The target is a bacterial four-helix bundle protein with this sequence: MRNFKNIQAWILASDLAVQIYTRTSNFPKEERYGLISQMRRAAISTLANIAEGAGRQHKKDYLNFLYIARGSLSETEALLEISRRLLFLKGSLFEELTAICKKTARCLYGLIRAVEFEVHCPWSVVHSPSNSPSNSLSNKGGSHV

The starting design is a 71-residue minibinder: MKNKSNKELFDEAMEYKKKFLKTKSEKEYMEASKEVNKILLELNDRNEEELFEKVMKILIILKKEFKELLK

In silico complex, binder last:
Amino acid sequence: MRNFKNIQAWILASDLAVQIYTRTSNFPKEERYGLISQMRRAAISTLANIAEGAGRQHKKDYLNFLYIARGSLSETEALLEISRRLLFLKGSLFEELTAICKKTARCLYGLIRAVEFEVHCPWSVVHSPSNSPSNSLSNKGGSHV
Amino acid sequence: MKNKSNKELFDEAMEYKKKFLKTKSEKEYMEASKEVNKILLELNDRNEEELFEKVMKILIILKKEFKELLK
Repeated sequence: MRNFKNIQAWILASDLAVQIYTRTSNFPKEERYGLISQMRRAAISTLANIAEGAGRQHKKDYLNFLYIARGSLSETEALLEISRRLLFLKGSLFEELTAICKKTARCLYGLIRAVEFEVHCPWSVVHSPSNSPSNSLSNKGGSHV
Repeated sequence: MKNKSNKELFDEAMEYKKKFLKTKSEKEYMEASKEVNKILLELNDRNEEELFEKVMKILIILKKEFKELLK
């Protein structure tokens, strides 16, 4: 069963992706392959990496996808600031989108901390450390699209 | 996915929508959302604005129906 924090992060990142799509539709069309595309990619990548991590059985793999999602969310925030400075977003709309980003970031941070605790806490390996060597962390870094 | 045509990508997104709407389960929502997100990223990279918008509407439907499921 996925924990509640994962489901909540999934929902918030989905809401963010929809809002970014909606709010960039009115940006100047010359930004279609630049800022618009970059913002939409960053927001969707946040959601996609949370979703990809949730399907992983190994907590270290899950955590790595959550770190990637955190980076994509930070990129989304940076692109929102650029959009504000270019006057593509009015102040109140910028504040609304930034608030969604901050709420998503807080939820993602809580999820990351919970998964980090499971990786480092002995009882997260269910009763016995004696089974740990056969279930050692993967040494191969892997990323999916 | 990288070697799939635009038509194949869109047809797959429609199939994931259909499967979720038929079952309306959390498991089918999570699978559909995951795969539709990958299709959106690919269509965005291809600069396929019209198809991206169509698939984005699929994501919006999935999100709306999942929120109703959680009530």

The site lies mostly on the target's helices. It offers nonpolar and aromatic side chains (Ile7, Trp10, Ile11, Val18, Tyr21, Ile44, Leu47), charged ones (Asp15, Arg40, Arg41, Glu52) and a loop residue, Tyr33. The binder meets it with its second and third helices and the loop between them.

All structures and binding outcomes here are computed, and none is measured in the lab. Every swap is in the binder, and each mutant is compared with the parent sequence, meaning the best design up to that point.

Is there any binding penalty from changing glutamate 53 to aspartate, where helix 3 rests against the target's Tyr21? None; the prediction is a bonus, and this mutant becomes the parent sequence. Asp53 keeps the packing and adds a hydrogen bond to Tyr21, while the binder's Ser33 gains one to the target's Trp10. In this setting, the shorter side chain may place its carboxylate better.

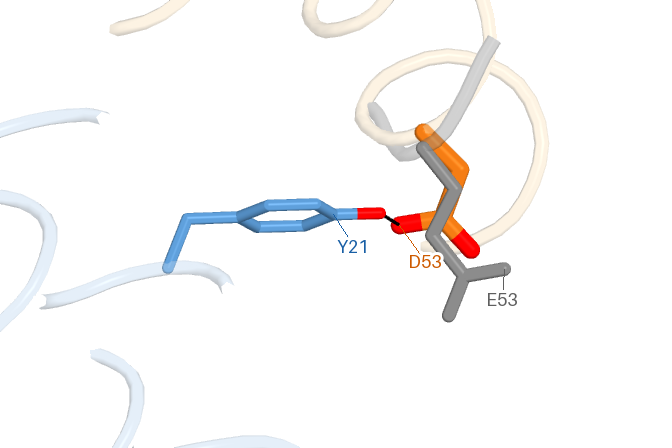
Glutamate 53 to aspartate beside the target's Tyr21, with the old side chain gray, the new one orange and target residues blue. In every panel, a dashed line is a polar contact in that particular model; the discussion ignores those that don't recur across predictions.

Does swapping leucine 40 to tyrosine, methionine 56 to tyrosine and leucine 59 to tryptophan enhance binding? The old residues touch the target's Ile44, its Val18 and Tyr21, and its Leu47, respectively. No, predicted binding falls sharply, and the parent sequence stays. The mutant finds no reliable pose. Three bulky rings may overfill the nonpolar center of the interface, though no single swap can be blamed.

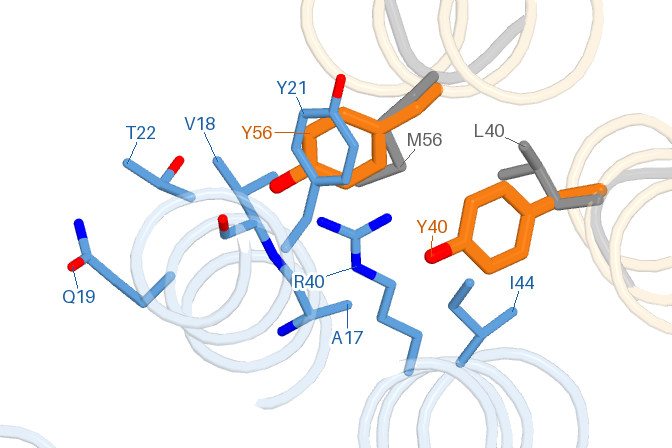
Leucine 40 and methionine 56 to tyrosine, laid onto the parent's pose near the target's Val18, Tyr21 and Ile44.

Where does a mutant with glutamate 26 to arginine and lysine 63 to histidine stand? Glu26 only grazes the target's Ile7, while Lys63 lies against its Ser14, Asp15 and Val18, forming a salt bridge with Asp15. The mutant is predicted to be far ahead, and both swaps are carried forward. Arg26 packs against Ile7, and His63 contacts Ile11 and Ser14 and hydrogen-bonds to Asp15. A closer fit at either position could outweigh the lost salt bridge.

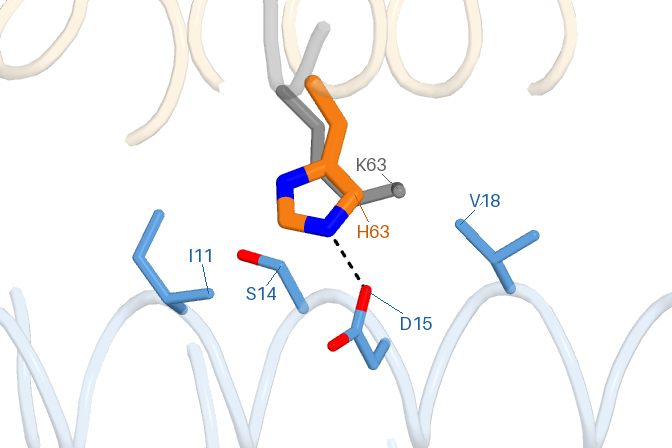
Lysine 63 to histidine among the target's Ile11, Ser14, Asp15 and Val18.

Does aspartate 53 to glycine impair binding, given that Asp53 touches and hydrogen-bonds to the target's Tyr21? Yes, predicted binding is impaired, so Asp53 stays. Gly53 hardly reaches the ring. The lost contact is a likely cause, and glycine also tends to loosen a helix.

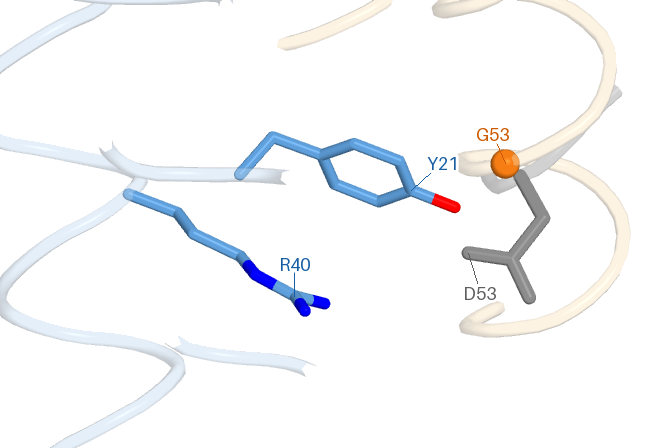
Aspartate 53 to glycine near the target's Tyr21 and Arg40.

Is there a penalty for arginine 26 to glutamine, lysine 34 to glutamine and leucine 40 to valine? These helix 2 residues meet the target's Ile7, its Ala51 and Glu52, and its Ile44, in that order. Yes, a heavy one is predicted, and the mutant is dropped. No dependable pose emerges. Removing two positive charges and shortening a central nonpolar side chain could each contribute.

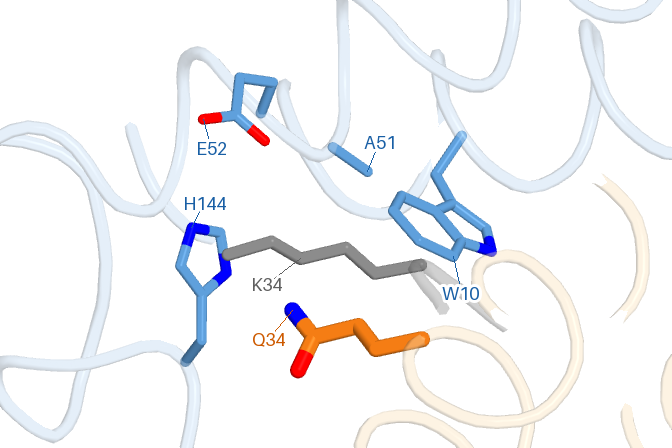
Lysine 34 to glutamine near the target's Trp10, Ala51 and Glu52.

Do serine 33 to arginine and aspartate 53 to glutamine enhance binding? Ser33 packs against and hydrogen-bonds to the target's Trp10, and Asp53 does the same with its Tyr21. No, expected binding drops steeply, and neither swap is kept. The mutant's placement is uncertain. Arginine may be too large for the space beside Trp10, but its effect cannot be separated from that of Gln53.

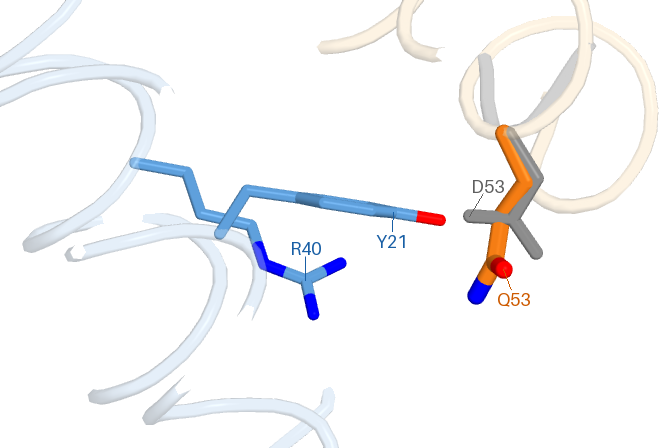
Aspartate 53 to glutamine, laid onto the parent's pose by the target's Tyr21 and Arg40.

Where does asparagine 47 to arginine, in the binder loop that touches the target's Tyr33, leave the design? It is ahead in predicted binding and becomes the parent sequence. Arg47 still lies against Tyr33, the pose shifts, and the binder's His63 gains a hydrogen bond to the target's Ser14. A long, positive side chain suits an aromatic face, although the gain may come from the overall repositioning.

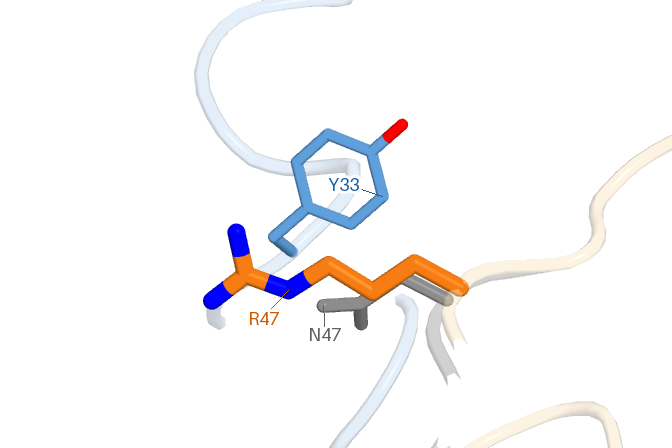
Asparagine 47 to arginine next to the target's Tyr33.

Does tyrosine 29 to aspartate impair binding, at a helix 2 position that packs against and hydrogen-bonds to the target's Trp10? Yes, severely according to the prediction, so Tyr29 stays. The binder adopts a different pose, with Asp29 forming a salt bridge to the target's Lys5. A small charged group probably cannot replace a ring against tryptophan's broad surface.

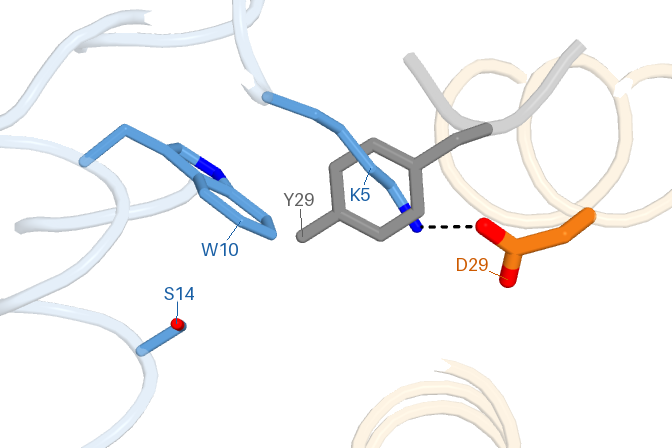
Tyrosine 29 to aspartate with the target's Lys5, Trp10 and Ser14.

Is there any cost to methionine 30 to histidine together with arginine 47 to lysine? Met30 rests on the target's Trp10, and Arg47 on its Tyr33. Yes, the computed cost is large, and the parent sequence stands. Both contacts survive in a shifted pose, and His30 adds a hydrogen bond to the backbone of the target's Ala51. The contacts alone do not explain the loss.

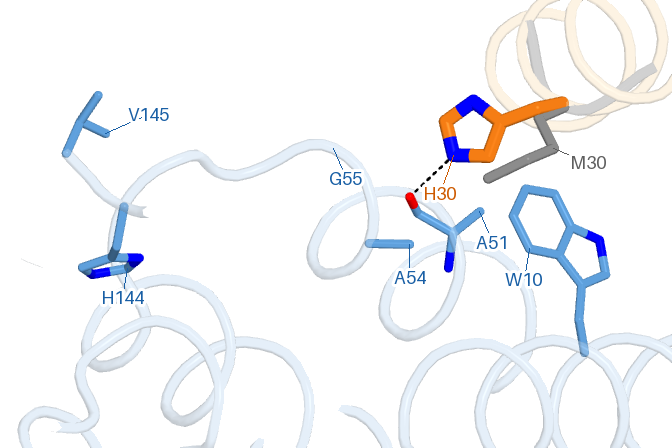
Methionine 30 to histidine near the target's Trp10 and Ala51.

Does arginine 47 to lysine alone, at that same contact with the target's Tyr33, enhance binding? No, predicted binding is essentially unaltered, and Arg47 is retained. Lys47 also packs against the ring, though the binder's Asn44 loses its hydrogen bond to the backbone of the target's Ser37. Either long, positive residue seems to serve, which implicates His30, alone or in combination, in the previous loss.

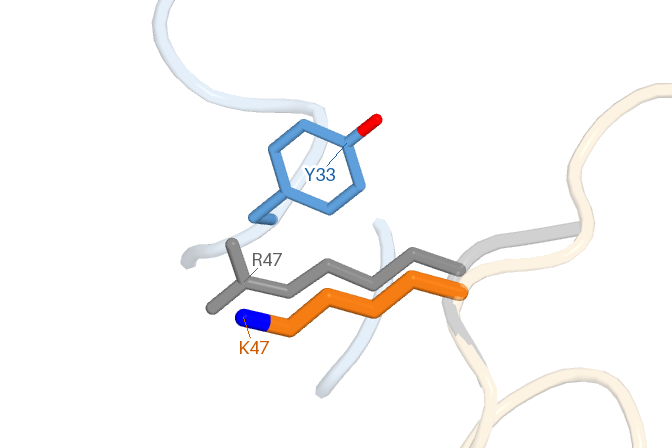
Arginine 47 to lysine beside the target's Tyr33.

Where does a mutant with methionine 30 to lysine, asparagine 37 to alanine and asparagine 44 to leucine stand? Met30 touches the target's Trp10, Asn37 touches its Leu47 and Ala48, and Asn44 hydrogen-bonds to its Ser37. The prediction puts it ahead, and all three swaps join the parent sequence.

In a shifted pose, Lys30 spans the target's Ile7 and Trp10, Ala37 keeps the old neighbors, and Leu44 lies against the target's Arg40 and Arg41. At Trp10, the binder's Tyr29 loses its hydrogen bond and Ser33 its packing. Nonpolar, helix-favoring residues at 37 and 44 may seat helix 2 better, but the credit belongs to the set.

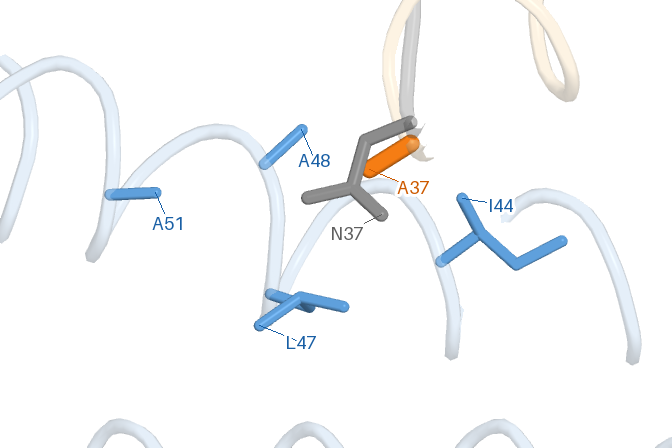
Asparagine 37 to alanine facing the target's Ile44, Leu47, Ala48 and Ala51.

Do lysine 34 to arginine, methionine 56 to asparagine and histidine 63 to alanine impair binding? Lys34 meets the target's Ala51, Met56 covers its Val18 and Tyr21, and His63 touches its Ser14, Asp15 and Val18, hydrogen-bonding to Ser14. Yes, predicted binding suffers greatly, and the mutant is set aside.

Arg34 still meets Ala51, but Asn56 loses Val18 and Ala63 only brushes Ser14. The binder's Glu49 and Leu70 lose packing too. Thinner coverage along helix 3 is the likely cause, despite a new hydrogen bond from Tyr29 to the target's Ser14 and a salt bridge from Lys67 to its Asp15.

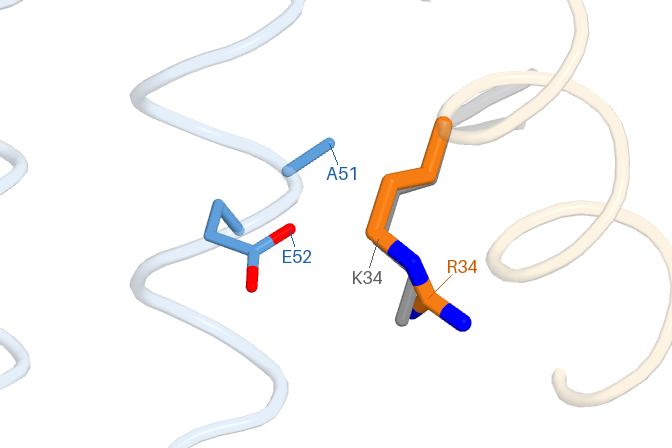
Lysine 34 to arginine by the target's Ala51 and Glu52.

Is there a penalty for alanine 37 to methionine, leucine 40 to phenylalanine and lysine 67 to arginine? Ala37 sits against the target's Leu47 and Ala48, Leu40 sits against its Ile44, and Lys67 skims its Ile11. Yes, a large predicted penalty, so none is kept. The mutant has no trustworthy pose. Extra bulk at 37 and 40 may hold the helices apart, though neither swap is tested alone.

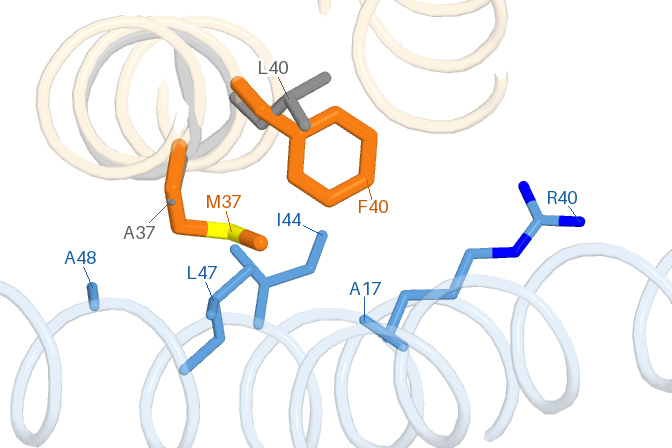
Alanine 37 to methionine and leucine 40 to phenylalanine, laid onto the parent's pose near the target's Ile44, Leu47 and Ala48.

Does leucine 70 to lysine, where the end of helix 3 meets the target's Ile11, enhance binding? No, computed binding is about the same, and Leu70 stays. Lys70 makes only glancing contact with Ile11, suggesting that this edge position contributes little.

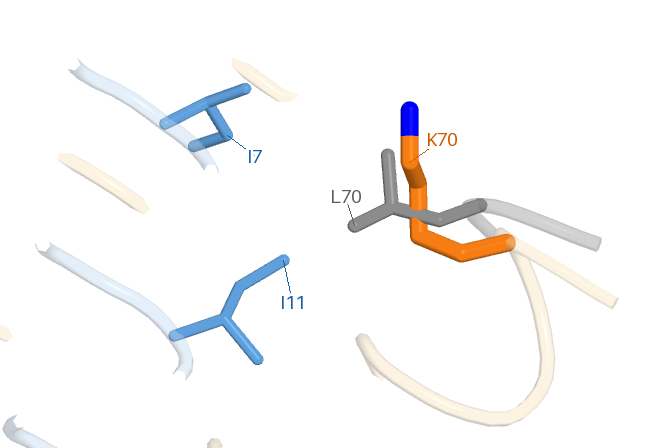
Leucine 70 to lysine near the target's Ile7 and Ile11.

Where do aspartate 53 to tyrosine and isoleucine 60 to phenylalanine leave the design? Asp53 hydrogen-bonds to the target's Tyr21, and Ile60 packs against its Val18 and Tyr21. The mutant is predicted to fall behind and is not kept. Tyr53 touches Tyr21 without the hydrogen bond, and Phe60 retains only Val18. The larger rings apparently fit this patch less well, though either could be responsible.

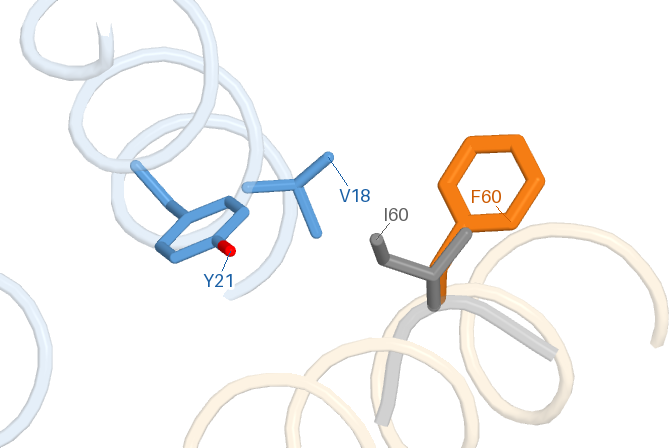
Isoleucine 60 to phenylalanine beside the target's Val18 and Tyr21.

Do lysine 34 to arginine, leucine 44 to histidine and glutamate 49 to tyrosine impair binding? Lys34 touches the target's Ala51, and Leu44 its Arg40 and Arg41, while Glu49 forms a salt bridge with its Arg32 and a hydrogen bond with its Tyr33. No, predicted binding is left about intact, and the parent sequence stays.

Arg34 adds the target's Trp10 and Glu52 to its contacts, His44 hydrogen-bonds to Ser37 and touches Arg41, and Tyr49 keeps only packing against Tyr33. Elsewhere, the binder's Asp53 gains a salt bridge to the target's Arg40, while Tyr29 and Arg47 lose packing. Gains and losses may roughly cancel.

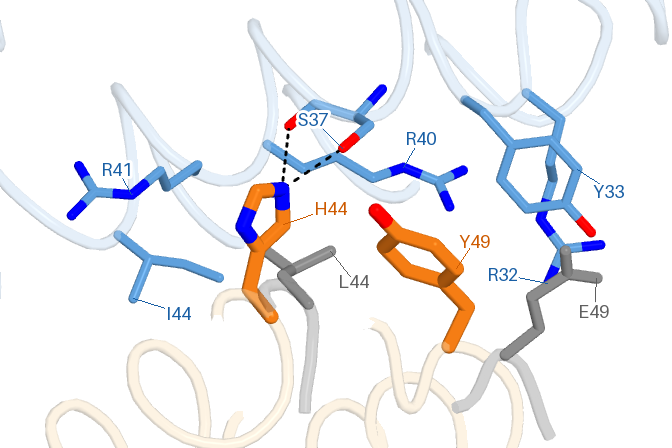
Leucine 44 to histidine and glutamate 49 to tyrosine near the target's Arg32, Tyr33, Ser37 and Arg41.

Is there any penalty from glutamate 49 to valine alone, at that same link to the target's Arg32 and Tyr33? None is predicted, and no bonus either, so Glu49 remains. Val49 packs against both without the salt bridge or hydrogen bond, and the binder's Ser33 regains packing on the target's Trp10. Those polar links seem dispensable, perhaps because water competes for them.

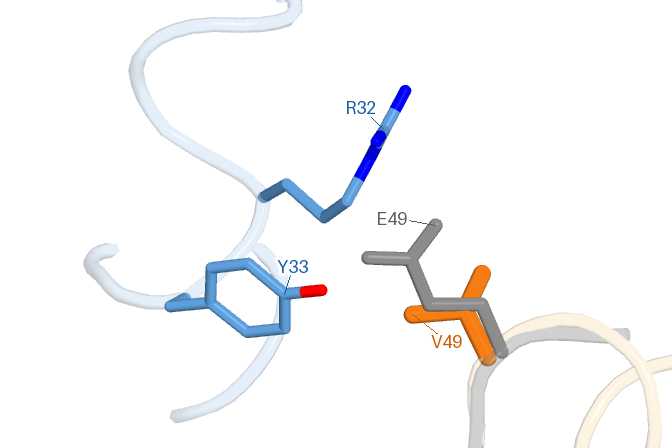
Glutamate 49 to valine with the target's Arg32 and Tyr33.

Do leucine 40 to arginine, phenylalanine 52 to asparagine and methionine 56 to valine enhance binding? Leu40 meets the target's Ile44, Phe52 spans its Tyr21, Arg40 and Ile44, and Met56 covers its Val18 and Tyr21. No, modelled binding is much weaker, and the mutant is discarded. It settles into no convincing pose. Adding charge while removing nonpolar surface probably disrupts the center of the interface.

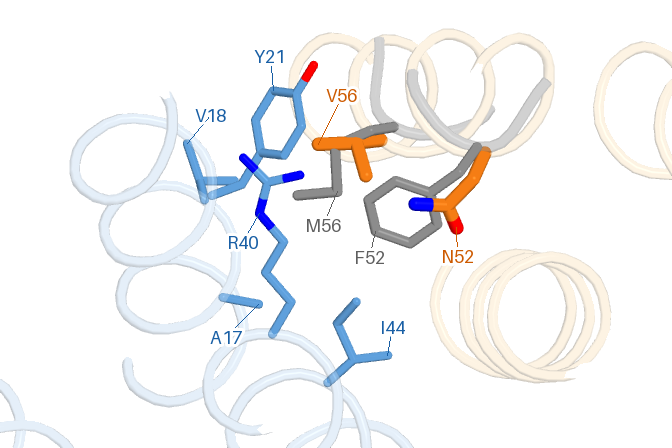
Methionine 56 to valine and phenylalanine 52 to asparagine, laid onto the parent's pose near the target's Val18, Tyr21 and Ile44.

Where does aspartate 53 to glutamate stand, at the position that packs against and hydrogen-bonds to the target's Tyr21? It is about level in predicted binding, and Asp53 stays. Glu53 keeps the packing without the hydrogen bond. Aspartate's earlier advantage therefore seems to depend on the surrounding sequence and pose.

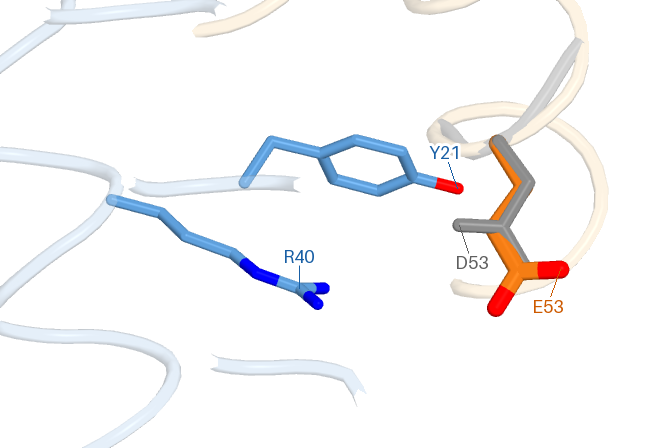
Aspartate 53 to glutamate by the target's Tyr21 and Arg40.

The best design overall carries Arg26, Lys30, Ala37, Leu44, Arg47, Asp53 and His63. Its interface is modelled with confidence, and it is predicted to bind far better than the start: MKNKSNKELFDEAMEYKKKFLKTKSRKEYKEASKEVAKILLELLDRREEELFDKVMKILIILHKEFKELLK

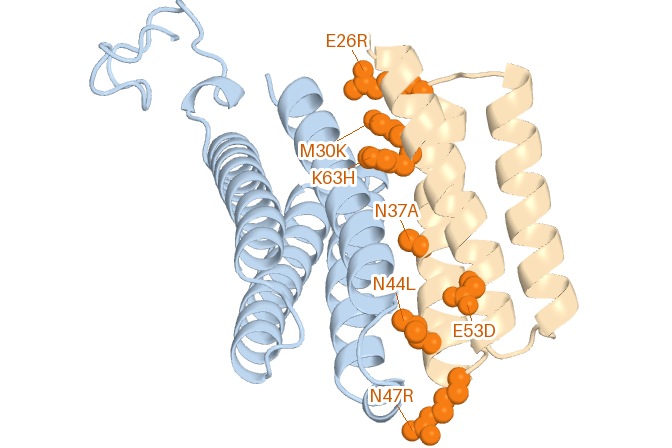
The final complex, with the target pale blue, the binder pale orange and side chains that differ from the start as orange spheres.

The predictions favor a closely fitted nonpolar center. The binder's Leu40, Phe52, Met56, Leu59 and Ile60 cover the target's Val18, Tyr21, Ile44 and Leu47, with small Ala37 alongside. Mutants that enlarge, shrink or add polarity to this group all fare worse, although each carries several swaps.

Around the target's Ile7 and Trp10, the predictions favor a ring at binder position 29, a small Ser33, and long side chains such as Arg26 and Lys30. Elsewhere they favor His63 by the target's Ser14 and Asp15, either acidic residue at 53 against its Tyr21, and arginine or lysine at 47 against its Tyr33. The binder's Lys38 and Asp45 pair with the target's Glu52 and Arg41, but are never varied.

Binder positions 49 and 70 appear tolerant, as do 34 and 44 in some combinations. The swaps to avoid are aspartate at 29, glycine at 53 and probably histidine at 30. Throughout, a new hydrogen bond or salt bridge is no assurance of better predicted binding, especially when it comes at the expense of packing.